User: The target is a thioredoxin, a small redox protein, from the Terrabacteria group of bacteria.

Its sequence: MSKLDITSFEDFKEKIAGNETVLVDFYAVWCGPCKMTAPIIEEIAAEAQDFKVYKVDVDNVPDAAVAYGVSSIPTIISFKGGKEHARHIGYGDKNTLLALLK

The starting design, a 94-residue minibinder: NKEFKDFEEFLEFYKEITSDLEEELEEIVENGYSKEELEDLLDEWLAEHAEFKEYAEEFAGAIDAGSEEYDELTDILVRFLRIYQRIKDLLENQ

Where does the binder sit?

Reply: Its second and third helices cover the target's stretch from A28 to P33, which includes W30, along with the partly acidic run from D57 to A67 and the loop from V70 to I73. Every structure and binding outcome here comes from prediction, and none is measured. Each round is compared with the baseline, the best design so far.

User: The binder's Q85, in helix 3, rests on the target's V66. What is your best estimate of whether Q85Y strengthens, weakens or preserves binding?

Reply: Weakens, by this estimate. The variant has no reliable placement on the target, so there are no contacts to explain why. The starting design stays.

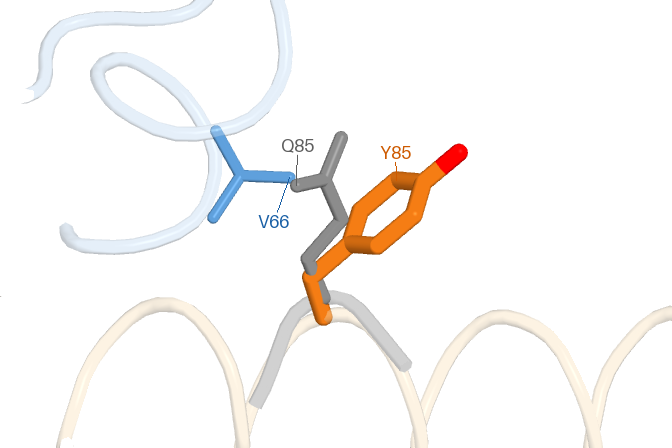
Q85Y beside the target's V66, with the old side chain gray, the new one orange and target residues blue. Only one of the repeated predictions is pictured each time, with dashes for its possible hydrogen bonds; some don't hold up in repeat predictions, and the text doesn't count them.

User: How does S67L+V78I+L81A affect recognition? In the binder's helix 3, S67 has no consistent contact, V78 meets the target's S71, and L81 its P62 and V66.

Reply: Predicted recognition improves, and this becomes the baseline. L67 grazes P33, I78 stays on S71, and A81 keeps only P62. The binder's E57 gains the target's W30 and moves clear of the like-charged D57. Binder T74 gains S72, L77 trades I73 for D59, and Y84 loses a hydrogen bond to D63. A smaller residue at 81 may let the helix settle differently, but the three mutations share the credit.

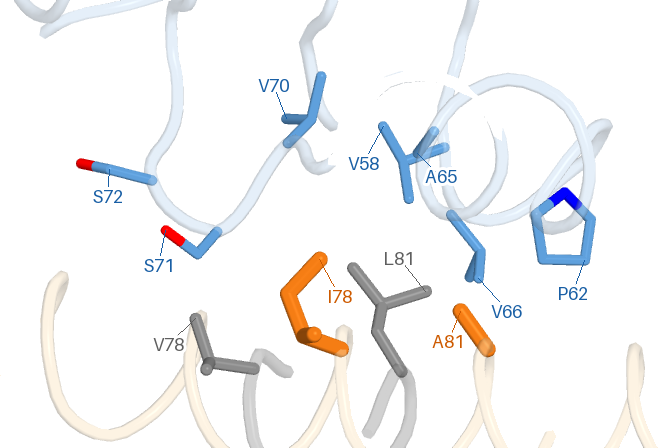
L81A and V78I near the target's P62, V66 and S71.

User: The binder's K53, in helix 2, lies against the target's D59 and hydrogen-bonds to N60. Its Y70, in helix 3, covers the target from W30 to P33. Does K53F+Y70L gain or lose affinity?

Reply: It loses a great deal of predicted affinity, with no dependable bound arrangement. Phenylalanine offers an acidic patch neither charge nor hydrogen bonds, and leucine lacks tyrosine's broad ring. Either could be responsible, and neither is kept.

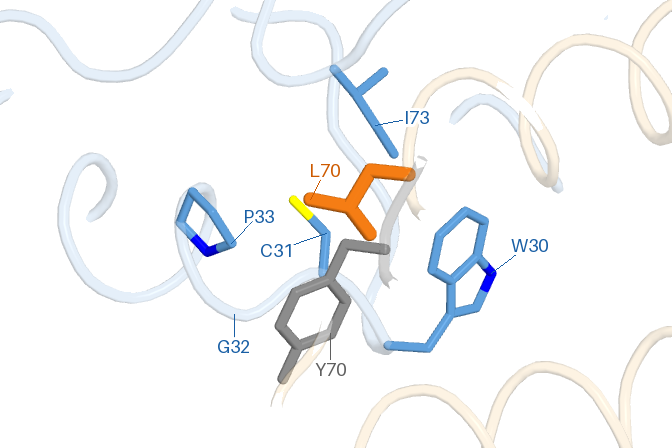
Y70L by the target's W30, C31, G32 and P33.

User: What is your estimate for K2R+E37A+I78V? The binder's K2, in a loop, and E37, in helix 2, make no lasting target contact, while I78 touches S71.

Reply: Binding weakens, by this estimate, so the baseline holds. V78 still reaches S71 and the other two remain off the interface, but the binder's E57 loses W30. The shorter valine may support the helix less well, though it is not tested alone.

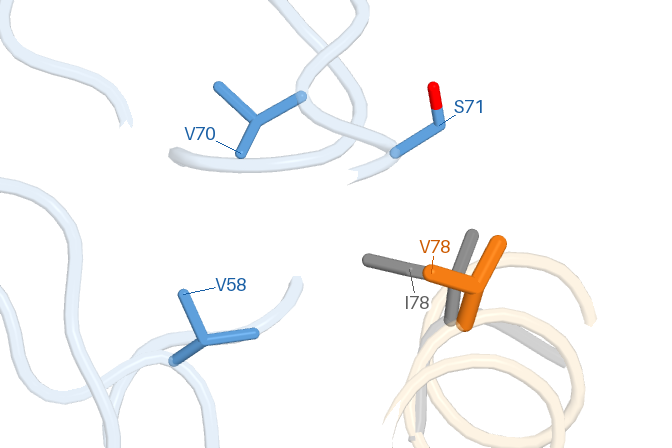
I78V near the target's V58, V70 and S71.

User: The binder's L73, in helix 3, leans on the target's W30. What does L73M do to recognition?

Reply: Recognition suffers in the prediction, and leucine stays. Methionine, also hydrophobic but unbranched and more flexible, touches the same tryptophan, so the contacts do not account for the drop.

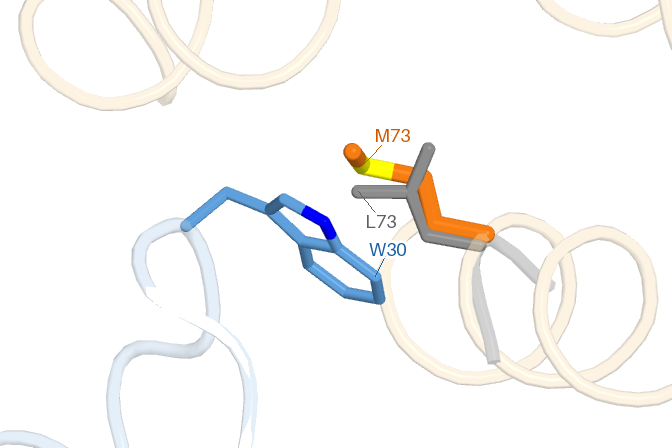
L73M next to the target's W30.

User: In helix 2, the binder's E57 lies against the target's V29 and W30. Does E57Q gain or lose affinity?

Reply: It loses affinity, as modelled, and is dropped. Q57 keeps V29 but gives up W30. The two side chains are nearly the same size, so the charge may help position glutamate against the ring.

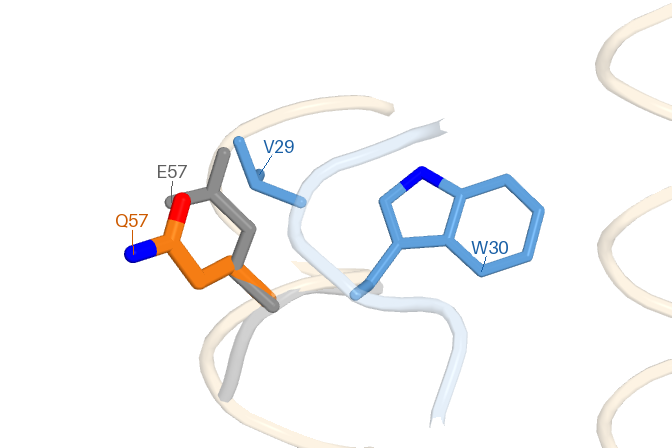
E57Q with the target's V29 and W30.

User: The binder's T74, in helix 3, touches the target's S72 and I73, and Q85 touches V66. Would T74M+Q85Y strengthen, weaken or preserve binding?

Reply: Weaken it sharply, by this estimate, so the baseline stands. Both side chains reach further, M74 adding S71 and Y85 adding D63 and A67, but touching more need not mean fitting better. A long methionine might crowd the target's loop, although this pair cannot assign the blame.

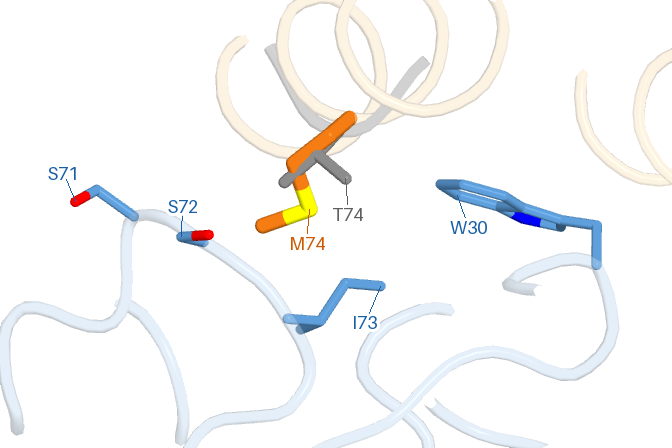
T74M among the target's W30, S71, S72 and I73.

User: Help me understand the effect of Y84W on recognition. The binder's Y84, in helix 3, sits on the target's P62 and D63.

Reply: Computed recognition suffers, and tyrosine is retained. W84 keeps both partners and even forms a hydrogen bond to D63. The larger ring may fit less comfortably, but the contacts show no clear cause.

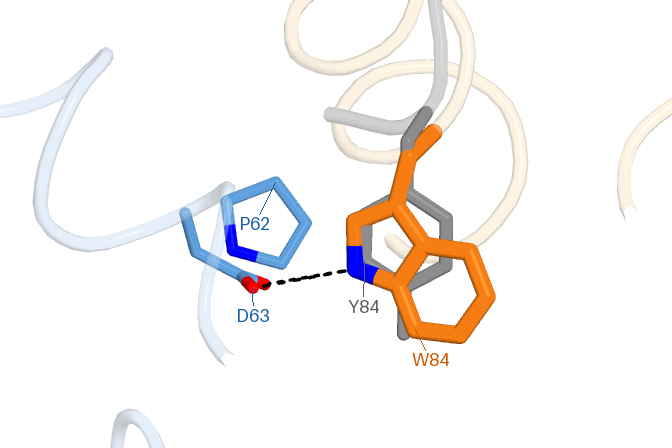
Y84W against the target's P62 and D63.

User: Does E57L+Y70A+Q85Y gain or lose affinity? The binder's E57 touches V29 and W30, Y70 spans W30 to P33, and Q85 meets V66.

Reply: It is predicted to lose heavily, finds no convincing position on the target, and is discarded. Alanine strips away the ring covering that stretch, which is a plausible cause, but the other two mutations could contribute.

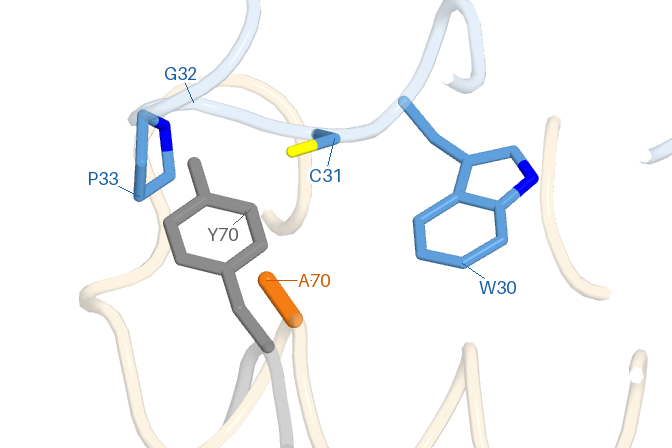
Y70A beside the target's W30, C31, G32 and P33.

User: The binder's K53 lies on the target's D59 and hydrogen-bonds to N60. What is your best estimate for K53R?

Reply: Binding strengthens, by this estimate, and K53R joins the baseline. Arginine keeps those contacts and adds salt bridges to the target's D57 and D59. Its broad guanidinium group can donate hydrogen bonds in several directions, which probably suits neighbouring carboxylates better than lysine's single amino group.

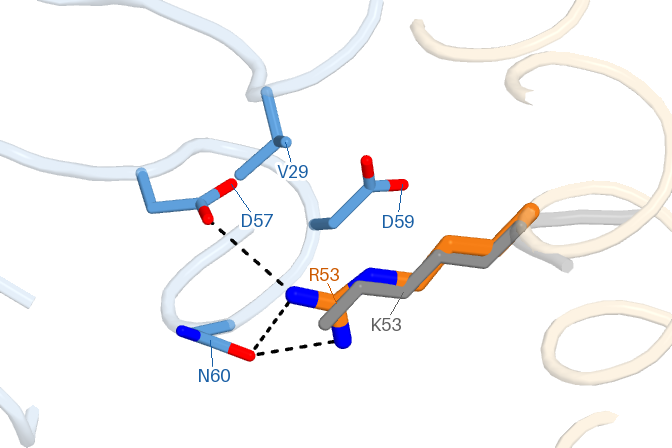
K53R near the target's V29, D57, D59 and N60.

User: How is recognition affected by L67F+Y70F+Y84K? In the binder, L67 just brushes P33, Y70 covers W30 to P33, and Y84 rests on P62 and D63.

Reply: Recognition suffers badly in the model, which yields no trustworthy complex, so none is kept. The variant adds bulk near P33, removes the hydroxyl at 70 and replaces a ring on P62 with a flexible charged chain. These effects cannot be separated.

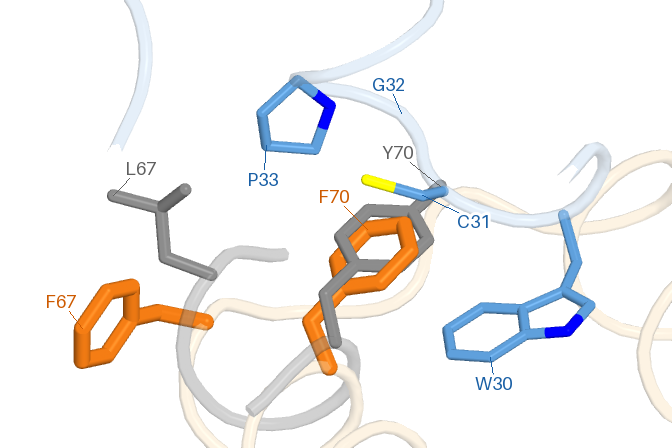
Y70F and L67F by the target's W30, C31, G32 and P33.

User: The binder's Y14, in helix 1, has no regular contact with the target. Does Y14F gain or lose affinity?

Reply: It loses predicted affinity, and the baseline is unchanged. F14 is also off the interface, and the only difference there is that the binder's E57 picks up V29. Any cost of losing the hydroxyl is presumably indirect, perhaps within the binder's fold.

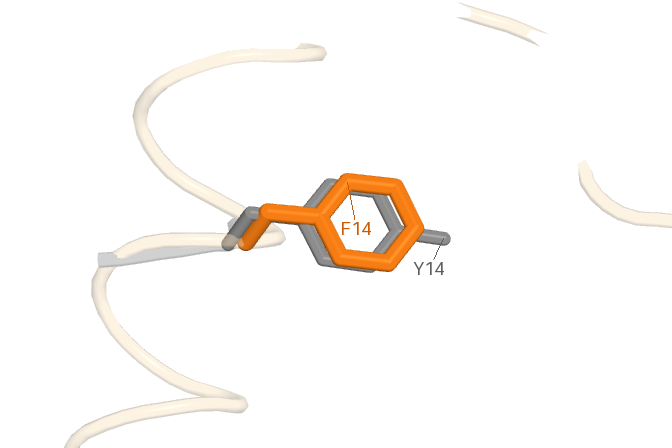
Y14F, with no target residue close enough to draw.

User: The binder's A56, in helix 2, sits against the target's W30. Does A56Y strengthen, weaken or preserve binding?

Reply: Weakens it greatly, by this estimate, leaving no credible docked arrangement. Alanine's methyl group already reaches the tryptophan, so a tyrosine probably has no room. A56 stays.

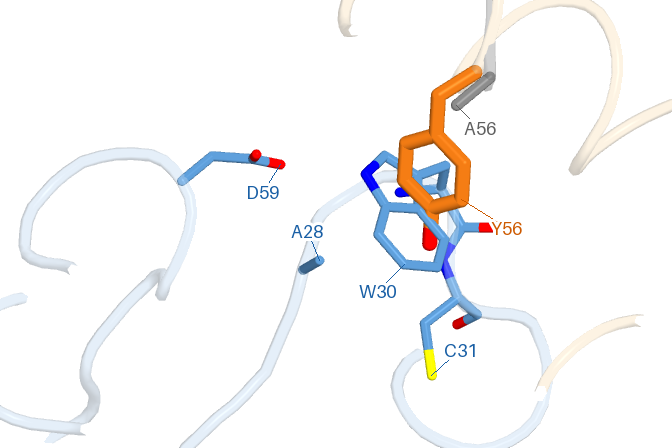
A56Y laid onto the earlier design's pose, with the target's A28, W30, C31 and D59.

User: What about L46K and recognition? The binder's L46, in helix 2, makes no stable target contact.

Reply: Recognition is predicted to improve, and L46K is carried forward. K46 makes no stable contact either, so the interface does not explain the gain. Lysine could favor the target's acidic patch from a distance, or suit the binder's own acid-rich surface, but both are guesses.

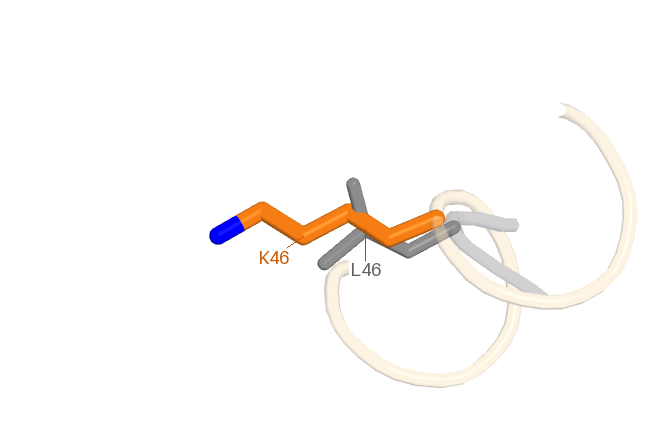
L46K, with no target residue near enough to show.

User: The binder's I63, in helix 2, also lacks a steady target contact. Does I63L gain or lose affinity?

Reply: Neither; predicted affinity is about the same, and the baseline keeps isoleucine. L63 remains off the target, although the binder's A60 now touches W30. Exchanging hydrophobic residues of equal size seems to disturb little here.

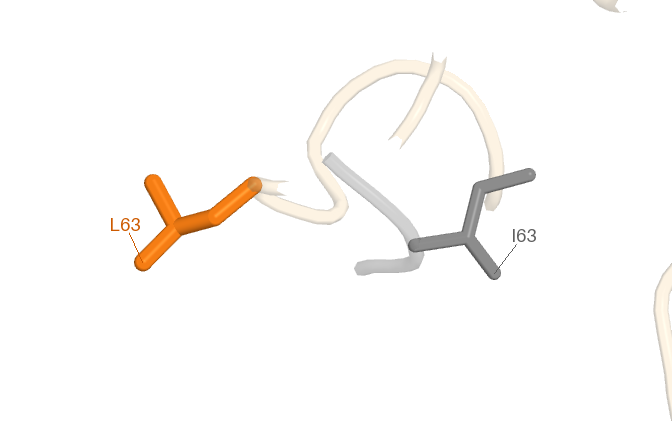
I63L with the old binder laid onto the new pose and no target residue close enough to draw.

User: What is your estimate for K2R+L73M+T74M? The binder's K2 is off the interface, L73 touches W30, and T74 touches the target's S72 and I73.

Reply: Binding weakens greatly, by this estimate, and all three are dropped. R2 stays off the target, M73 keeps W30, and M74 extends to it. The binder's A65 gains P33, and Y70 hydrogen-bonds to the backbone of I73 but loses G32. R53 loses its salt bridge to D59, and E57 loses W30. This suggests a shifted interface. T74M appears in both this failure and an earlier one, making it a suspect, though it is never isolated.

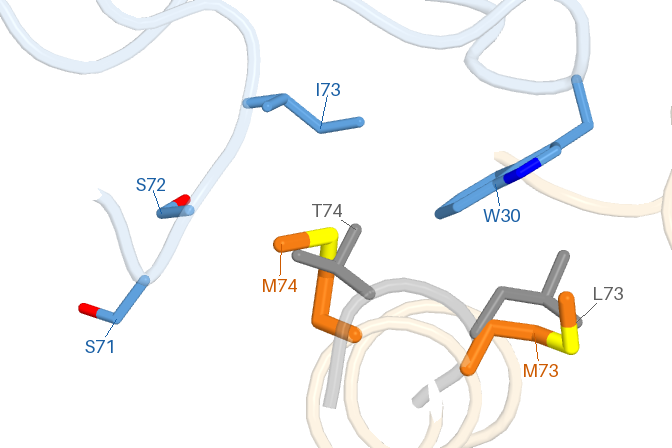
T74M and L73M near the target's W30, S71, S72 and I73.

User: With the binder's L73 on W30 and Q85 on V66, how does L73M+Q85Y affect recognition?

Reply: Predicted recognition improves, giving a new baseline. M73 stays on W30, Y85 spreads over D63, V66 and A67, and the binder's A60 and L67 settle onto W30 and P33. The tyrosine plausibly covers that target helix more fully. Yet each mutation fared worse alone on an earlier baseline, so the gain may depend on their pairing or on the mutations accepted since.

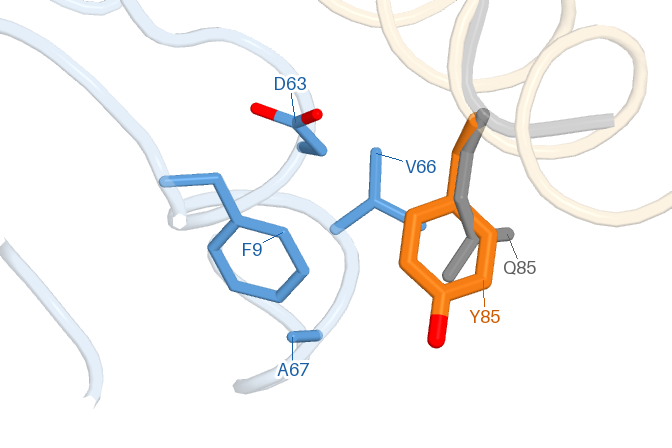
Q85Y with the target's F9, D63, V66 and A67.

User: In the binder's helix 2, D43 has no consistent target contact and A60 touches W30. Does D43E+A60S gain or lose affinity?

Reply: It loses affinity in the prediction, so the baseline remains. E43 stays off the target and S60 still meets W30. A polar hydroxyl may suit the ring less than a plain methyl does, but D43E could also play a part.

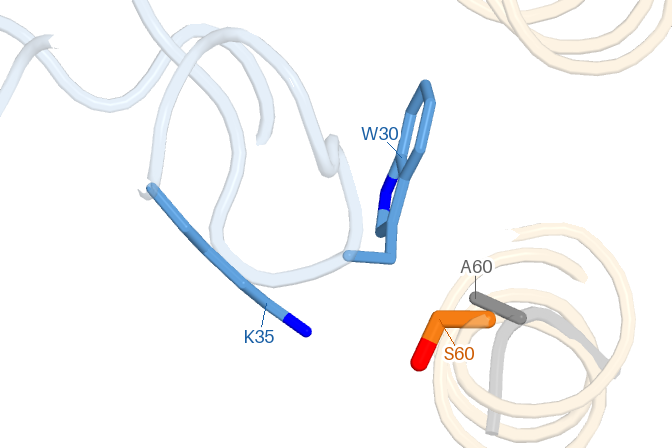
A60S near the target's W30 and K35.

User: Which design comes out best overall?

Reply: The one carrying L46K+K53R+S67L+L73M+V78I+L81A+Q85Y. Its predicted binding is far better than the starting design's, and its modelled interface is confident.

Its sequence: NKEFKDFEEFLEFYKEITSDLEEELEEIVENGYSKEELEDLLDEWKAEHAEFREYAEEFAGAIDAGLEEYDEMTDILIRFARIYYRIKDLLENQ

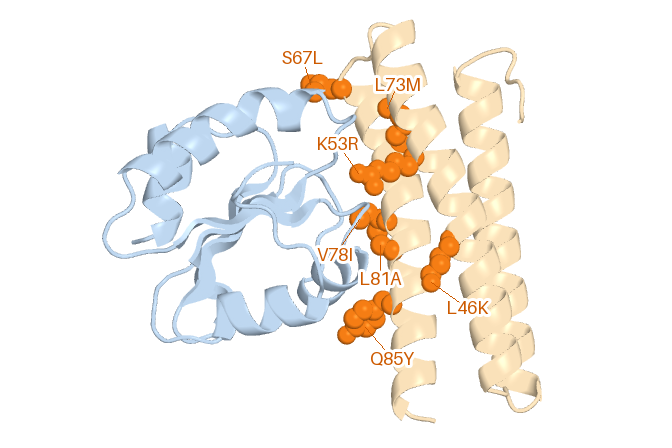
The whole final complex, with the target pale blue, the binder pale orange and side chains that differ from the start as orange spheres.

User: What does this target want from a binder?

Reply: The predictions favor a close, largely nonpolar fit around the target's W30. The binder supplies small alanines at 56 and 60, glutamate at 57, and hydrophobic M73 and L77. Its Y70 covers W30 through P33, with L67 alongside. Every variant replacing Y70 fares far worse, though always with other mutations present.

At the target's D57, D59 and N60, the predictions favor positive charge and hydrogen bonding, with arginine ahead of lysine at binder position 53 and H49 also bonding to D59. The binder's T74 and I78 meet the loop from S71 to I73, while A81, Y84 and Y85 cover the helix from P62 to A67. Tyrosine at 85 and methionine at 73 are favored only together, on the later baseline. Away from the interface, lysine is preferred to leucine at 46 and tyrosine to phenylalanine at 14.

The predictions argue against bulk at 56, glutamine at 57 and tryptophan at 84, and more tentatively against methionine at 74 and serine at 60. Extra contacts alone do not ensure better predicted binding to this target.